# Mutating a minibinder against a Magnetovibrio DUF6314 protein

A methionine sits among valines, a leucine and an isoleucine on the strands of the DUF6314 domain-containing protein from Magnetovibrio, forming a nonpolar patch bordered by charged residues. This is the site of a 64-residue minibinder. All structures and changes in binding described here are computed, and none is measured.

Target sequence, possibly one domain of the protein: MGRSTQGAPLNVEDLYGFLEGTWQFERKVHDTLLGQEGDCIGVAQFYANGNTLNYEEEGELTMGEIVVSTERKYLYKFIAPSMAEVRFSDGRFFHVLDLTKGMVRVEHQCGDDTYHGVYRVVEPRMWLSVWRIIGPRKSQVITTRYLRVTAN

Starting binder: DERFTIDEVVAVYDPDDGTWRIPVRATLDDGEKVSVRIRVPASANPDRFPLSLAELRAILRLIF

Backbone model:
């Protein structure tokens, strides 16, 4: 049986079911304005609450010998099985997430900074995001790879 | 010029894991209060305060 899906993004029709649960992640943050880099590893969890997945991550960002404990929270409010509004923890709108085509490009404006994001589902247990933030005093690329944690 | 103002920085040595713990509280330019905890191994800066202000700002730029 030949499949031509190697290297192609994987379509996700049940985004809620795809995301729910626990993911480990590896993240690179590159500040292209100051020429600085940090590597972050951690765990992200999508907790079910009705038609919302509560996203919580904890990580450790390393820059040289310095380690920073980081936390992020988002709300994924599902408006259809395949589509969620992603919101900051205070409820402000961030972007829509729709992976029915296995990838999506999104944008968000924060003050004078423009956020360009790309999501891609590589395998049933792996997805990626790439964010580029561009503004008068900020130029960053943030790449994150999520791998689903096998329950044991 | 930065998207945050540093409100508070405290450096406390933690003998249980041999690190300096540095909680930082900041206010973003939209008024949101944020905090992070920085850990620096004692061996990285054994004889002085572990971070300069410039280093701290560089770290926060990667987070905020």
């Amino acid at each position: 049986m030949g499949r031509s899906t190697q290297g192609a993004p994987l379509n996700v029709e049940d985004l809620y079911g795809f995301l729910e649960g626990t993911w480990q992640f590896e993240r690179k943050v590159h500040d292209t304005l100051l020429g600085q880099e940090g590597d972050c590893i951690g765990v992200a969890q999508f907790y079910a609450n009705g038609n919302t997945l509560n996203y919580e991550e904890e990580g450790e960002l390393t820059m040289g010998e310095i380690v920073v404990s980081t936390e992020r929270k988002y709300l994924y409010k599902f408006i259809a099985p395949s589509m969620a509004e992603v919101r900051f923890s205070d409820g402000r709108f961030f972007h829509v997430l729709d992976l029915t085509k296995g990838m999506v490009r999104v944008e968000h404006q924060c003050g004078d900074d423009t956020y360009h994001g790309v999501y891609r589902v590589v395998e049933p247990r792996m997805w990626l995001s790439v964010w580029r933030i561009i503004g008068p005093r900020k130029s960053q690329v943030i790449t994150t790879r999520y791998l689903r944690v096998t329950a044991n | 010029d930065e998207r945050f103002t540093i409100d508070e920085v405290v450096a406390v040595y933690d003998p249980d894991d041999g690190t300096w713990r540095i909680p930082v509280r900041a206010t973003l330019d939209d008024g949101e209060k944020v905090s992070v905890r920085i850990r620096v191994p004692a061996s990285a800066n054994p004889d002085r305060f572990p971070l300069s202000l410039a280093e701290l700002r560089a770290i926060l730029r990667l987070i905020f």

The binder's third strand pairs with the target backbone at V67 and S69. Its helix lays I59, L62 and I63 on the nonpolar patch around target M63, while its R3, E32, R39 and R61 form salt bridges. Mutations always refer to the binder, and each variant is built on and compared with the best design so far.

## R3S and R61H

R3S with R61H is predicted to leave binding about the same. Loop residue R3 gives up its salt bridge to target D113, but also its unfavorable closeness to target K138. On the helix, H61 loses the salt bridge to target D31 while keeping contact with target L34 and Q140. These bridges appear dispensable, though other changes may offset their loss. The starting design stays.

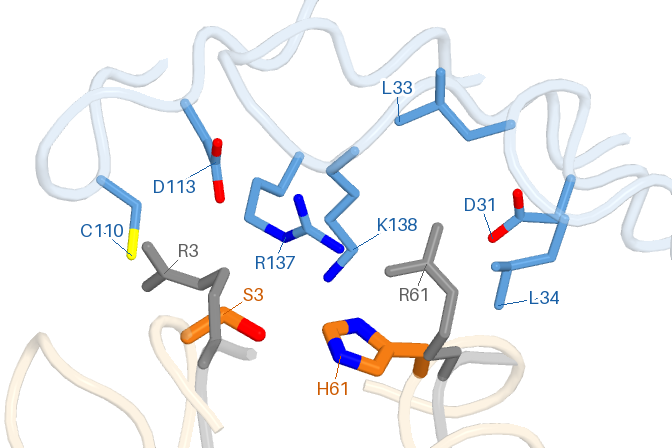
R61H and R3S near target D31, L34, D113 and K138, with old side chains gray, new ones orange and target residues blue. Throughout, dashed lines are the polar contacts of just the one model drawn; the text counts only contacts that most of the models share.

## D1E and A58L

Together, D1E and A58L are predicted to weaken binding, and are dropped. Originally, the terminal D1 rests against target R137 and hydrogen-bonds to it through its backbone, while helix residue A58 grazes target Q36. Both replacements are larger, but the variant has no reliable modelled placement to show what changes.

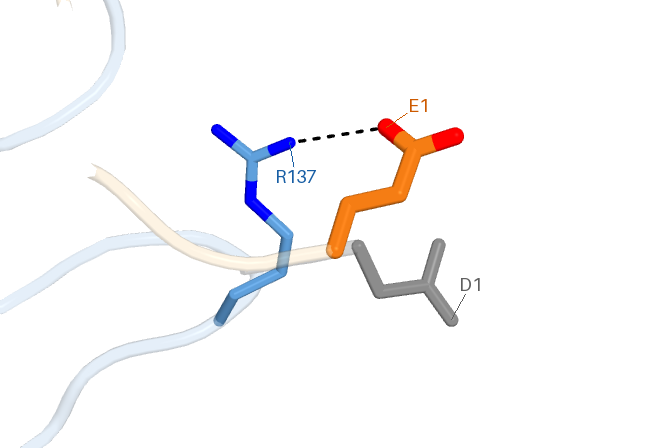
D1E beside target R137.

## R3H and A58L

No clear change in binding is predicted for R3H with A58L, so neither is kept. H3 packs against target K138 instead of bridging to target D113, and L58 only brushes target L34, Q36 and M63. Binder D29 gains a salt bridge to target R137, while binder R39 loses its backbone bond to target V67. Leucine can apparently fit at position 58, at least in this pairing.

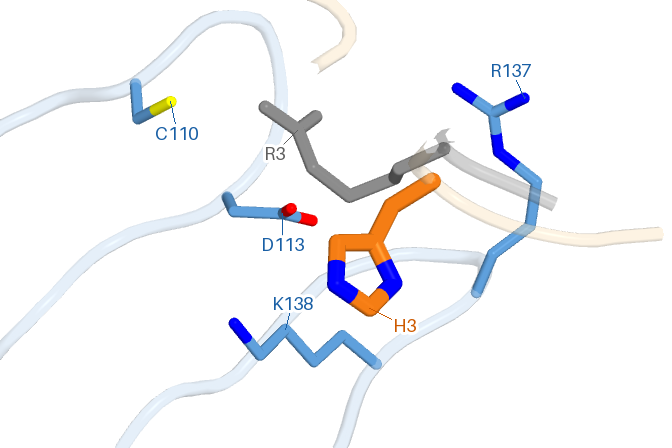
R3H near target D113, R137 and K138.

## D30F, A44L and L62W

This trio is predicted to weaken binding and is discarded. In the binder's loops, D30 barely reaches target R92 and A44 lies against target E65. Helix residue L62 packs on target V29, L61 and M63. Tryptophan may be too bulky there, but all three side chains grow, and no dependable pose separates their effects.

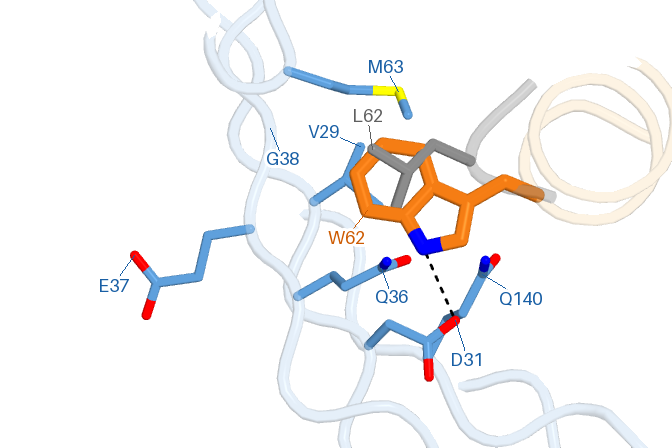
L62W among target V29, Q36 and M63.

## R37K

R37K makes little difference to predicted binding and is not adopted. This strand residue hydrogen-bonds to target S69 backbone to backbone, a contact that lysine makes just as arginine does.

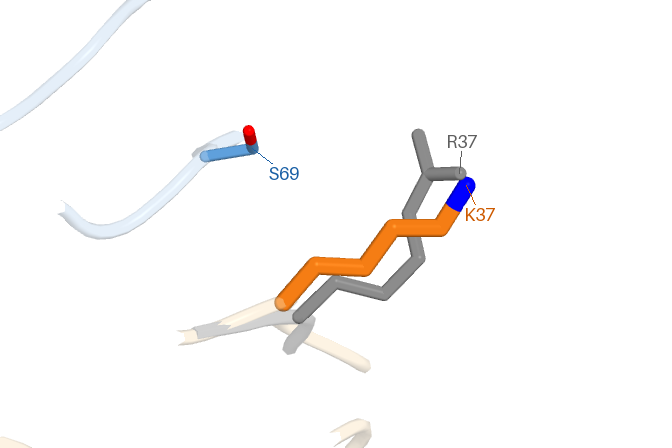
R37K beside target S69.

## D1E and E2T

Predicted binding holds steady with D1E and E2T, and the starting design remains. E1 still packs on target R137, although the backbone hydrogen bond goes. Position 2 has no lasting target contact as either residue. Since D1E and A58L are each tolerated in other pairings, their combined setback remains unexplained.

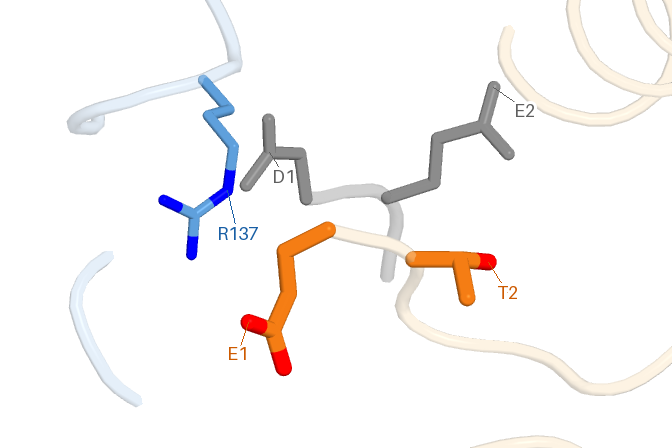
D1E and E2T near target R137.

## I38Y, R39I and R61L

The combination of I38Y, R39I and R61L is predicted to weaken binding and is set aside. On the pairing strand, I38 packs against target V68 and R39 forms a salt bridge with target E60. The mutations add bulk at the first and remove the charge at the second, while leucine cannot reproduce the polar side-chain contacts of binder R61. With the new pose uncertain, any of these could matter.

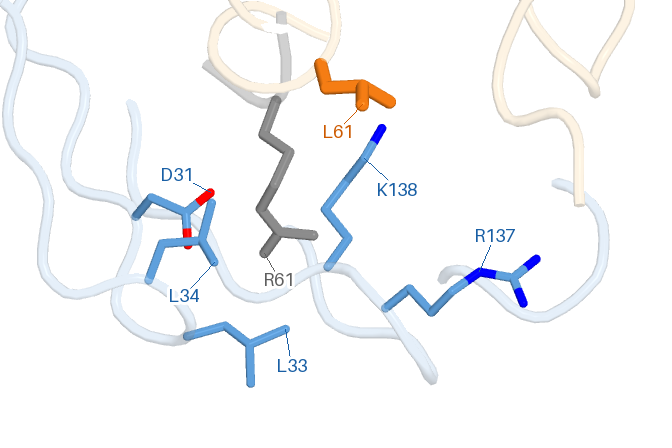
R61L near target D31, L34 and R137.

## R61T, L62Y and I63Y

R61T, L62Y and I63Y are also predicted to weaken binding, and are not retained. They replace the end of the helix, where L62 meets target V29, L61 and M63, and I63 meets target L61, V68 and T70. Adjacent tyrosines might crowd this largely nonpolar surface, though no trustworthy pose emerges and the effect of R61T cannot be separated.

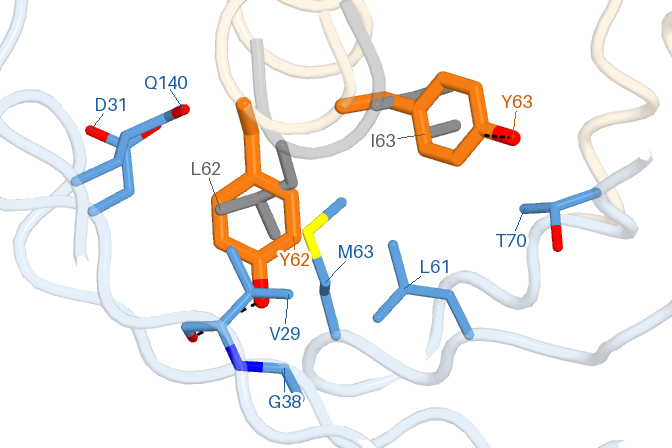
L62Y and I63Y near target V29, L61, M63 and T70.

## R3S, R39V and R61L

Weaker binding is predicted for R3S, R39V and R61L, so the starting design stands. The variant removes the arginines that bridge to target D113, E60 and D31, and cannot be placed with confidence. Because losing R3 and R61 together was tolerated earlier, suspicion falls on losing R39 or on leucine specifically at position 61. Both weakened variants that replace R39 also carry R61L, leaving the question open.

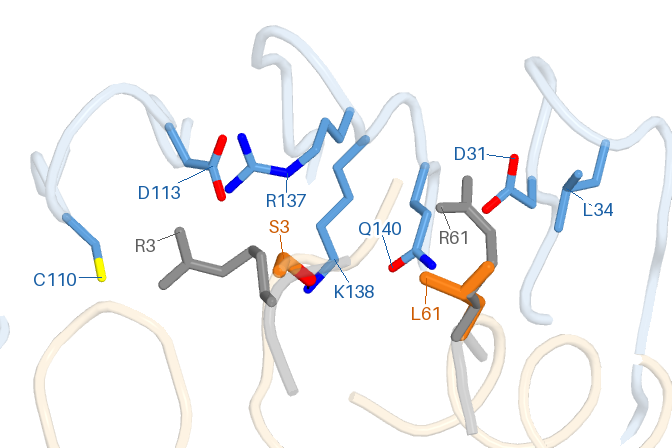
R61L and R3S near target D31, L34, D113 and K138.

## L62M

L62M is predicted to strengthen binding and becomes the best design so far. Like leucine, methionine packs on target V29 and M63, but it trades target L61 for Q36 and E37. Its longer, unbranched side chain probably follows this surface better. The gain comes even though binder R61 loses its bonds to target D31 and R137, and binder I63 loses contact with target L61.

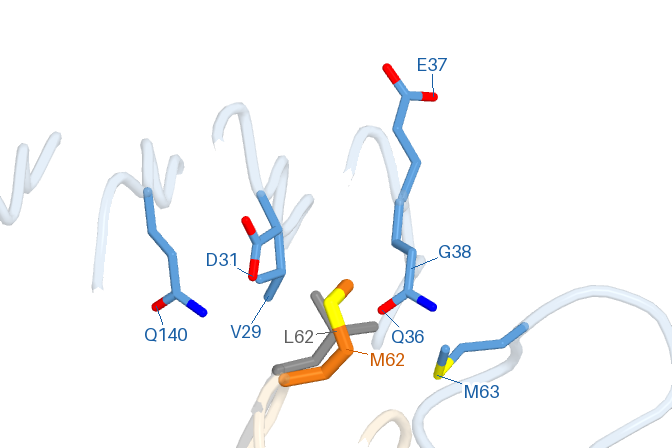
L62M among target V29, Q36, E37 and M63.

## D1Y and I63Y

On the M62 background, D1Y with I63Y is predicted to weaken binding, and the pair is dropped. Y1 loses the backbone hydrogen bond to target R137 and hardly touches it. Y63 keeps contact with target T70 and adds hydrogen bonds to target E71 and R72, but leaves target V68. Binder R61 also regains its bonds to target D31 and R137, so additional polar contacts do not guarantee a better prediction.

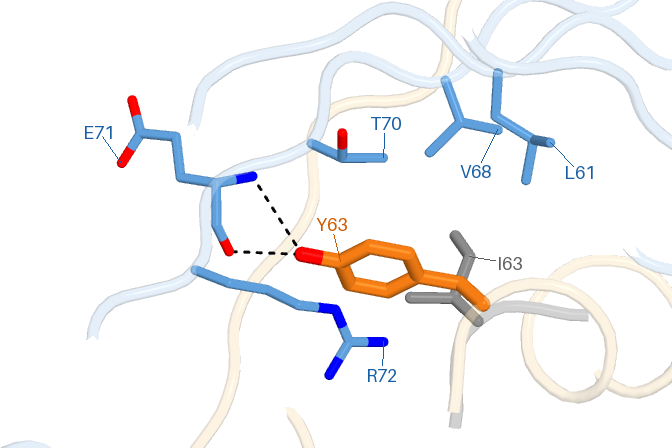
I63Y near target V68, T70, E71 and R72.

## L51I, A58S and I59R

L51I, A58S and I59R are predicted to weaken binding greatly and are discarded. Loop residue L51 and helix residue A58 only skim target I66 and Q36, respectively, whereas I59 packs on target M63 and I66. Placing a charge against that nonpolar pair is the likeliest cause, although it is not tested alone and the variant has no reliable pose.

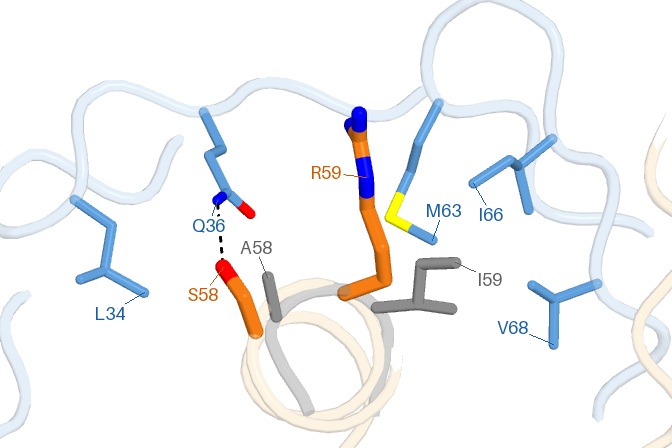
I59R and A58S near target Q36, M63, I66 and V68.

## D1E

Alone, D1E leaves predicted binding essentially unchanged and is not kept. The backbone hydrogen bond to target R137 fades to a glancing contact, while binder E32 gains a hydrogen bond to target S89. The terminal bond seems to contribute little.

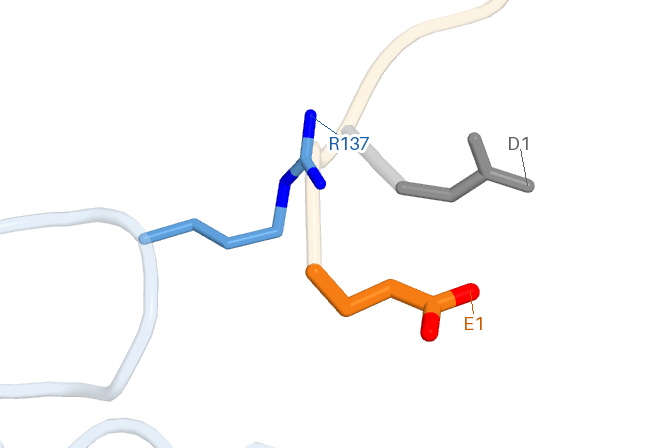
D1E beside target R137, with the old binder laid onto the new pose.

## R37S and F64D

R37S with F64D is predicted to weaken binding, so L62M remains the only mutation carried forward. S37 preserves the backbone pairing with target S69 but loses arginine's packing against it. At the C-terminus, D64 makes its backbone hydrogen bond to target R72 instead of K138. Both side chains shrink, which may cost useful surface, but the contacts do not identify which mutation matters.

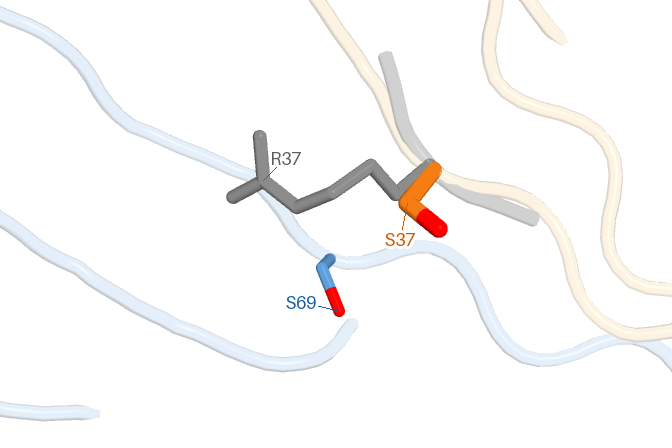
R37S beside target S69.

## I63T

I63T is predicted to be roughly neutral and is not adopted. Threonine, branched like isoleucine but smaller and more polar, keeps the packing on target V68 and T70. A compact side chain seems sufficient at this helix position.

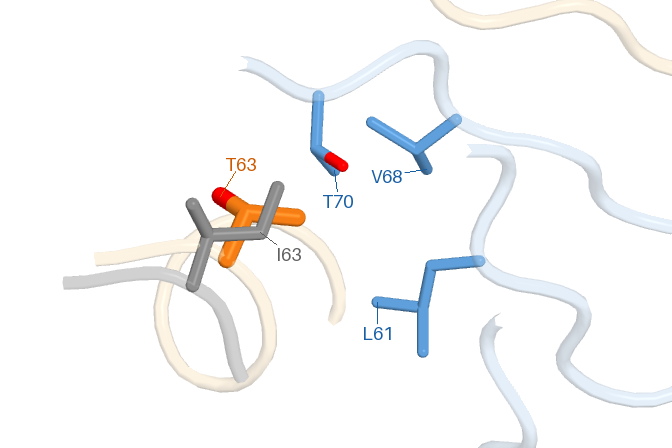
I63T near target L61, V68 and T70.

## I63V and F64Y

The pair I63V and F64Y is predicted to strengthen binding, and joins L62M in the best design so far. V63 keeps contact with target T70 but lets go of target V68. Y64 retains the backbone hydrogen bond to target K138, adds a hydrogen bond to the backbone of target E71, and packs on target R72. Binder D29 also gains a salt bridge to target R92. Tyrosine plausibly suits this edge by combining a flat ring with a hydroxyl, though neither mutation is tested separately.

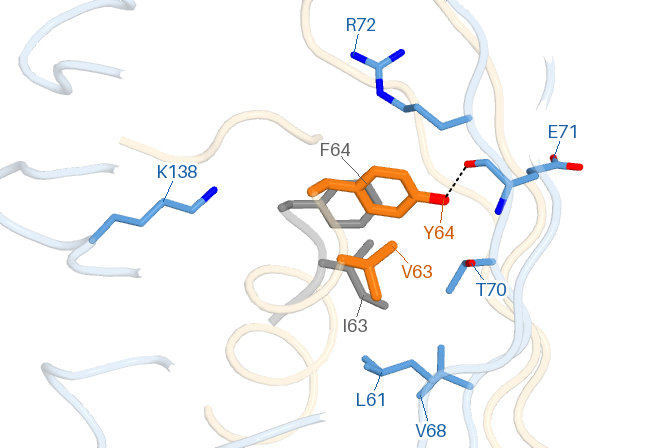
I63V and F64Y near target T70, E71, R72 and K138.

## G18N, A58S and R61N

G18N, A58S and R61N are predicted to strengthen binding further, and all are carried forward. Position 18, on the second strand, has no steady target contact before or after. On the helix, S58 turns alanine's light touch into a hydrogen bond with target Q36. N61 adds a hydrogen bond to target D31 and keeps the backbone bond to target Q140. Binder D30 also replaces D29 in bridging to target R92.

Short polar side chains may suit this rim, although credit belongs to the set. The presence of A58S here also makes it a less likely cause of the large setback with L51I and I59R.

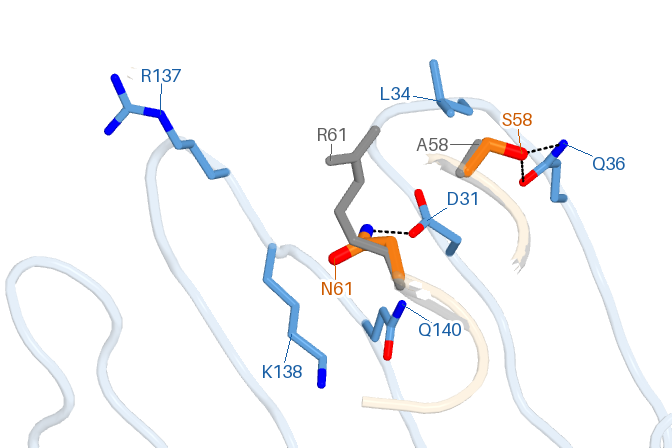
R61N and A58S near target D31, Q36 and Q140.

## E2D, R37K and S43G

With E2D, R37K and S43G, predicted binding stays about level, and none is kept. D2 loses a faint contact with target R137, and loop position 43 has no steady partner either way. K37 retains the backbone bond to target S69 but not the packing, and binder E32 loses its salt bridge to target R92. These losses appear tolerable.

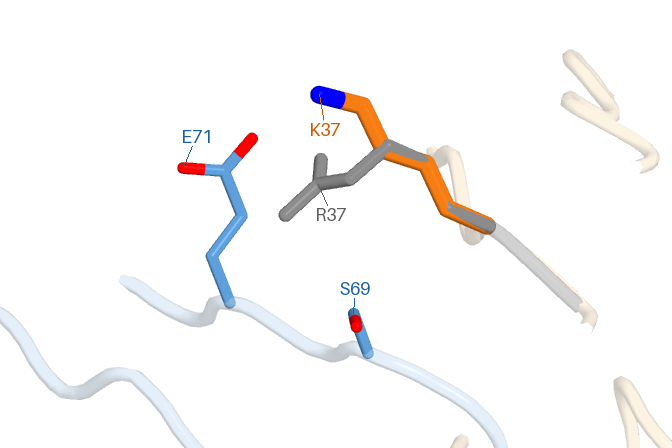
R37K near target S69 and E71.

## What this target wants from a binder

The best design overall carries G18N, A58S, R61N, L62M, I63V and F64Y. It is predicted to bind far more strongly than the starting design, with a confidently modelled interface.

Final binder: DERFTIDEVVAVYDPDDNTWRIPVRATLDDGEKVSVRIRVPASANPDRFPLSLAELRSILNMVY

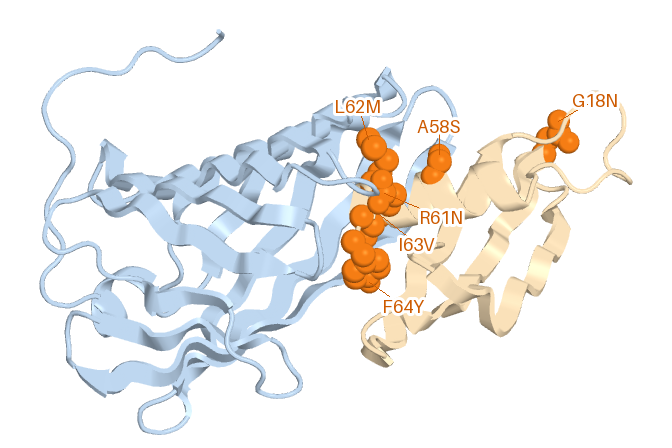
The final complex, with the target pale blue, the binder pale orange and side chains that differ from the start as orange spheres.

The predictions favor a paired strand beside a closely packed helix. On the binder's strand, positions 37 and 39 bond to the backbone of target S69 and V67, while nonpolar V36, I38 and V40 cover target V68 and I66. Position 37 accepts arginine or lysine, and R39 supplies a positive partner for target E60.

On the helix, they favor nonpolar I59 against target M63 and I66, a flexible methionine at 62, and a compact branched residue at 63. M62 is the only improvement isolated to one mutation. At the rim, the favored combinations offer hydrogen bonds from binder S58, N61 and Y64 to target Q36, D31 and E71, respectively. Acidic binder residues D30 and E32 face target R92, while the binder's first three positions tolerate several substitutions.

The predictions argue against a charge at binder position 59, large aromatics at 62 or 63, aspartate at 64, and replacing R39 and R61 together with nonpolar residues. Each warning comes from combined mutations, so the individual causes remain inferences.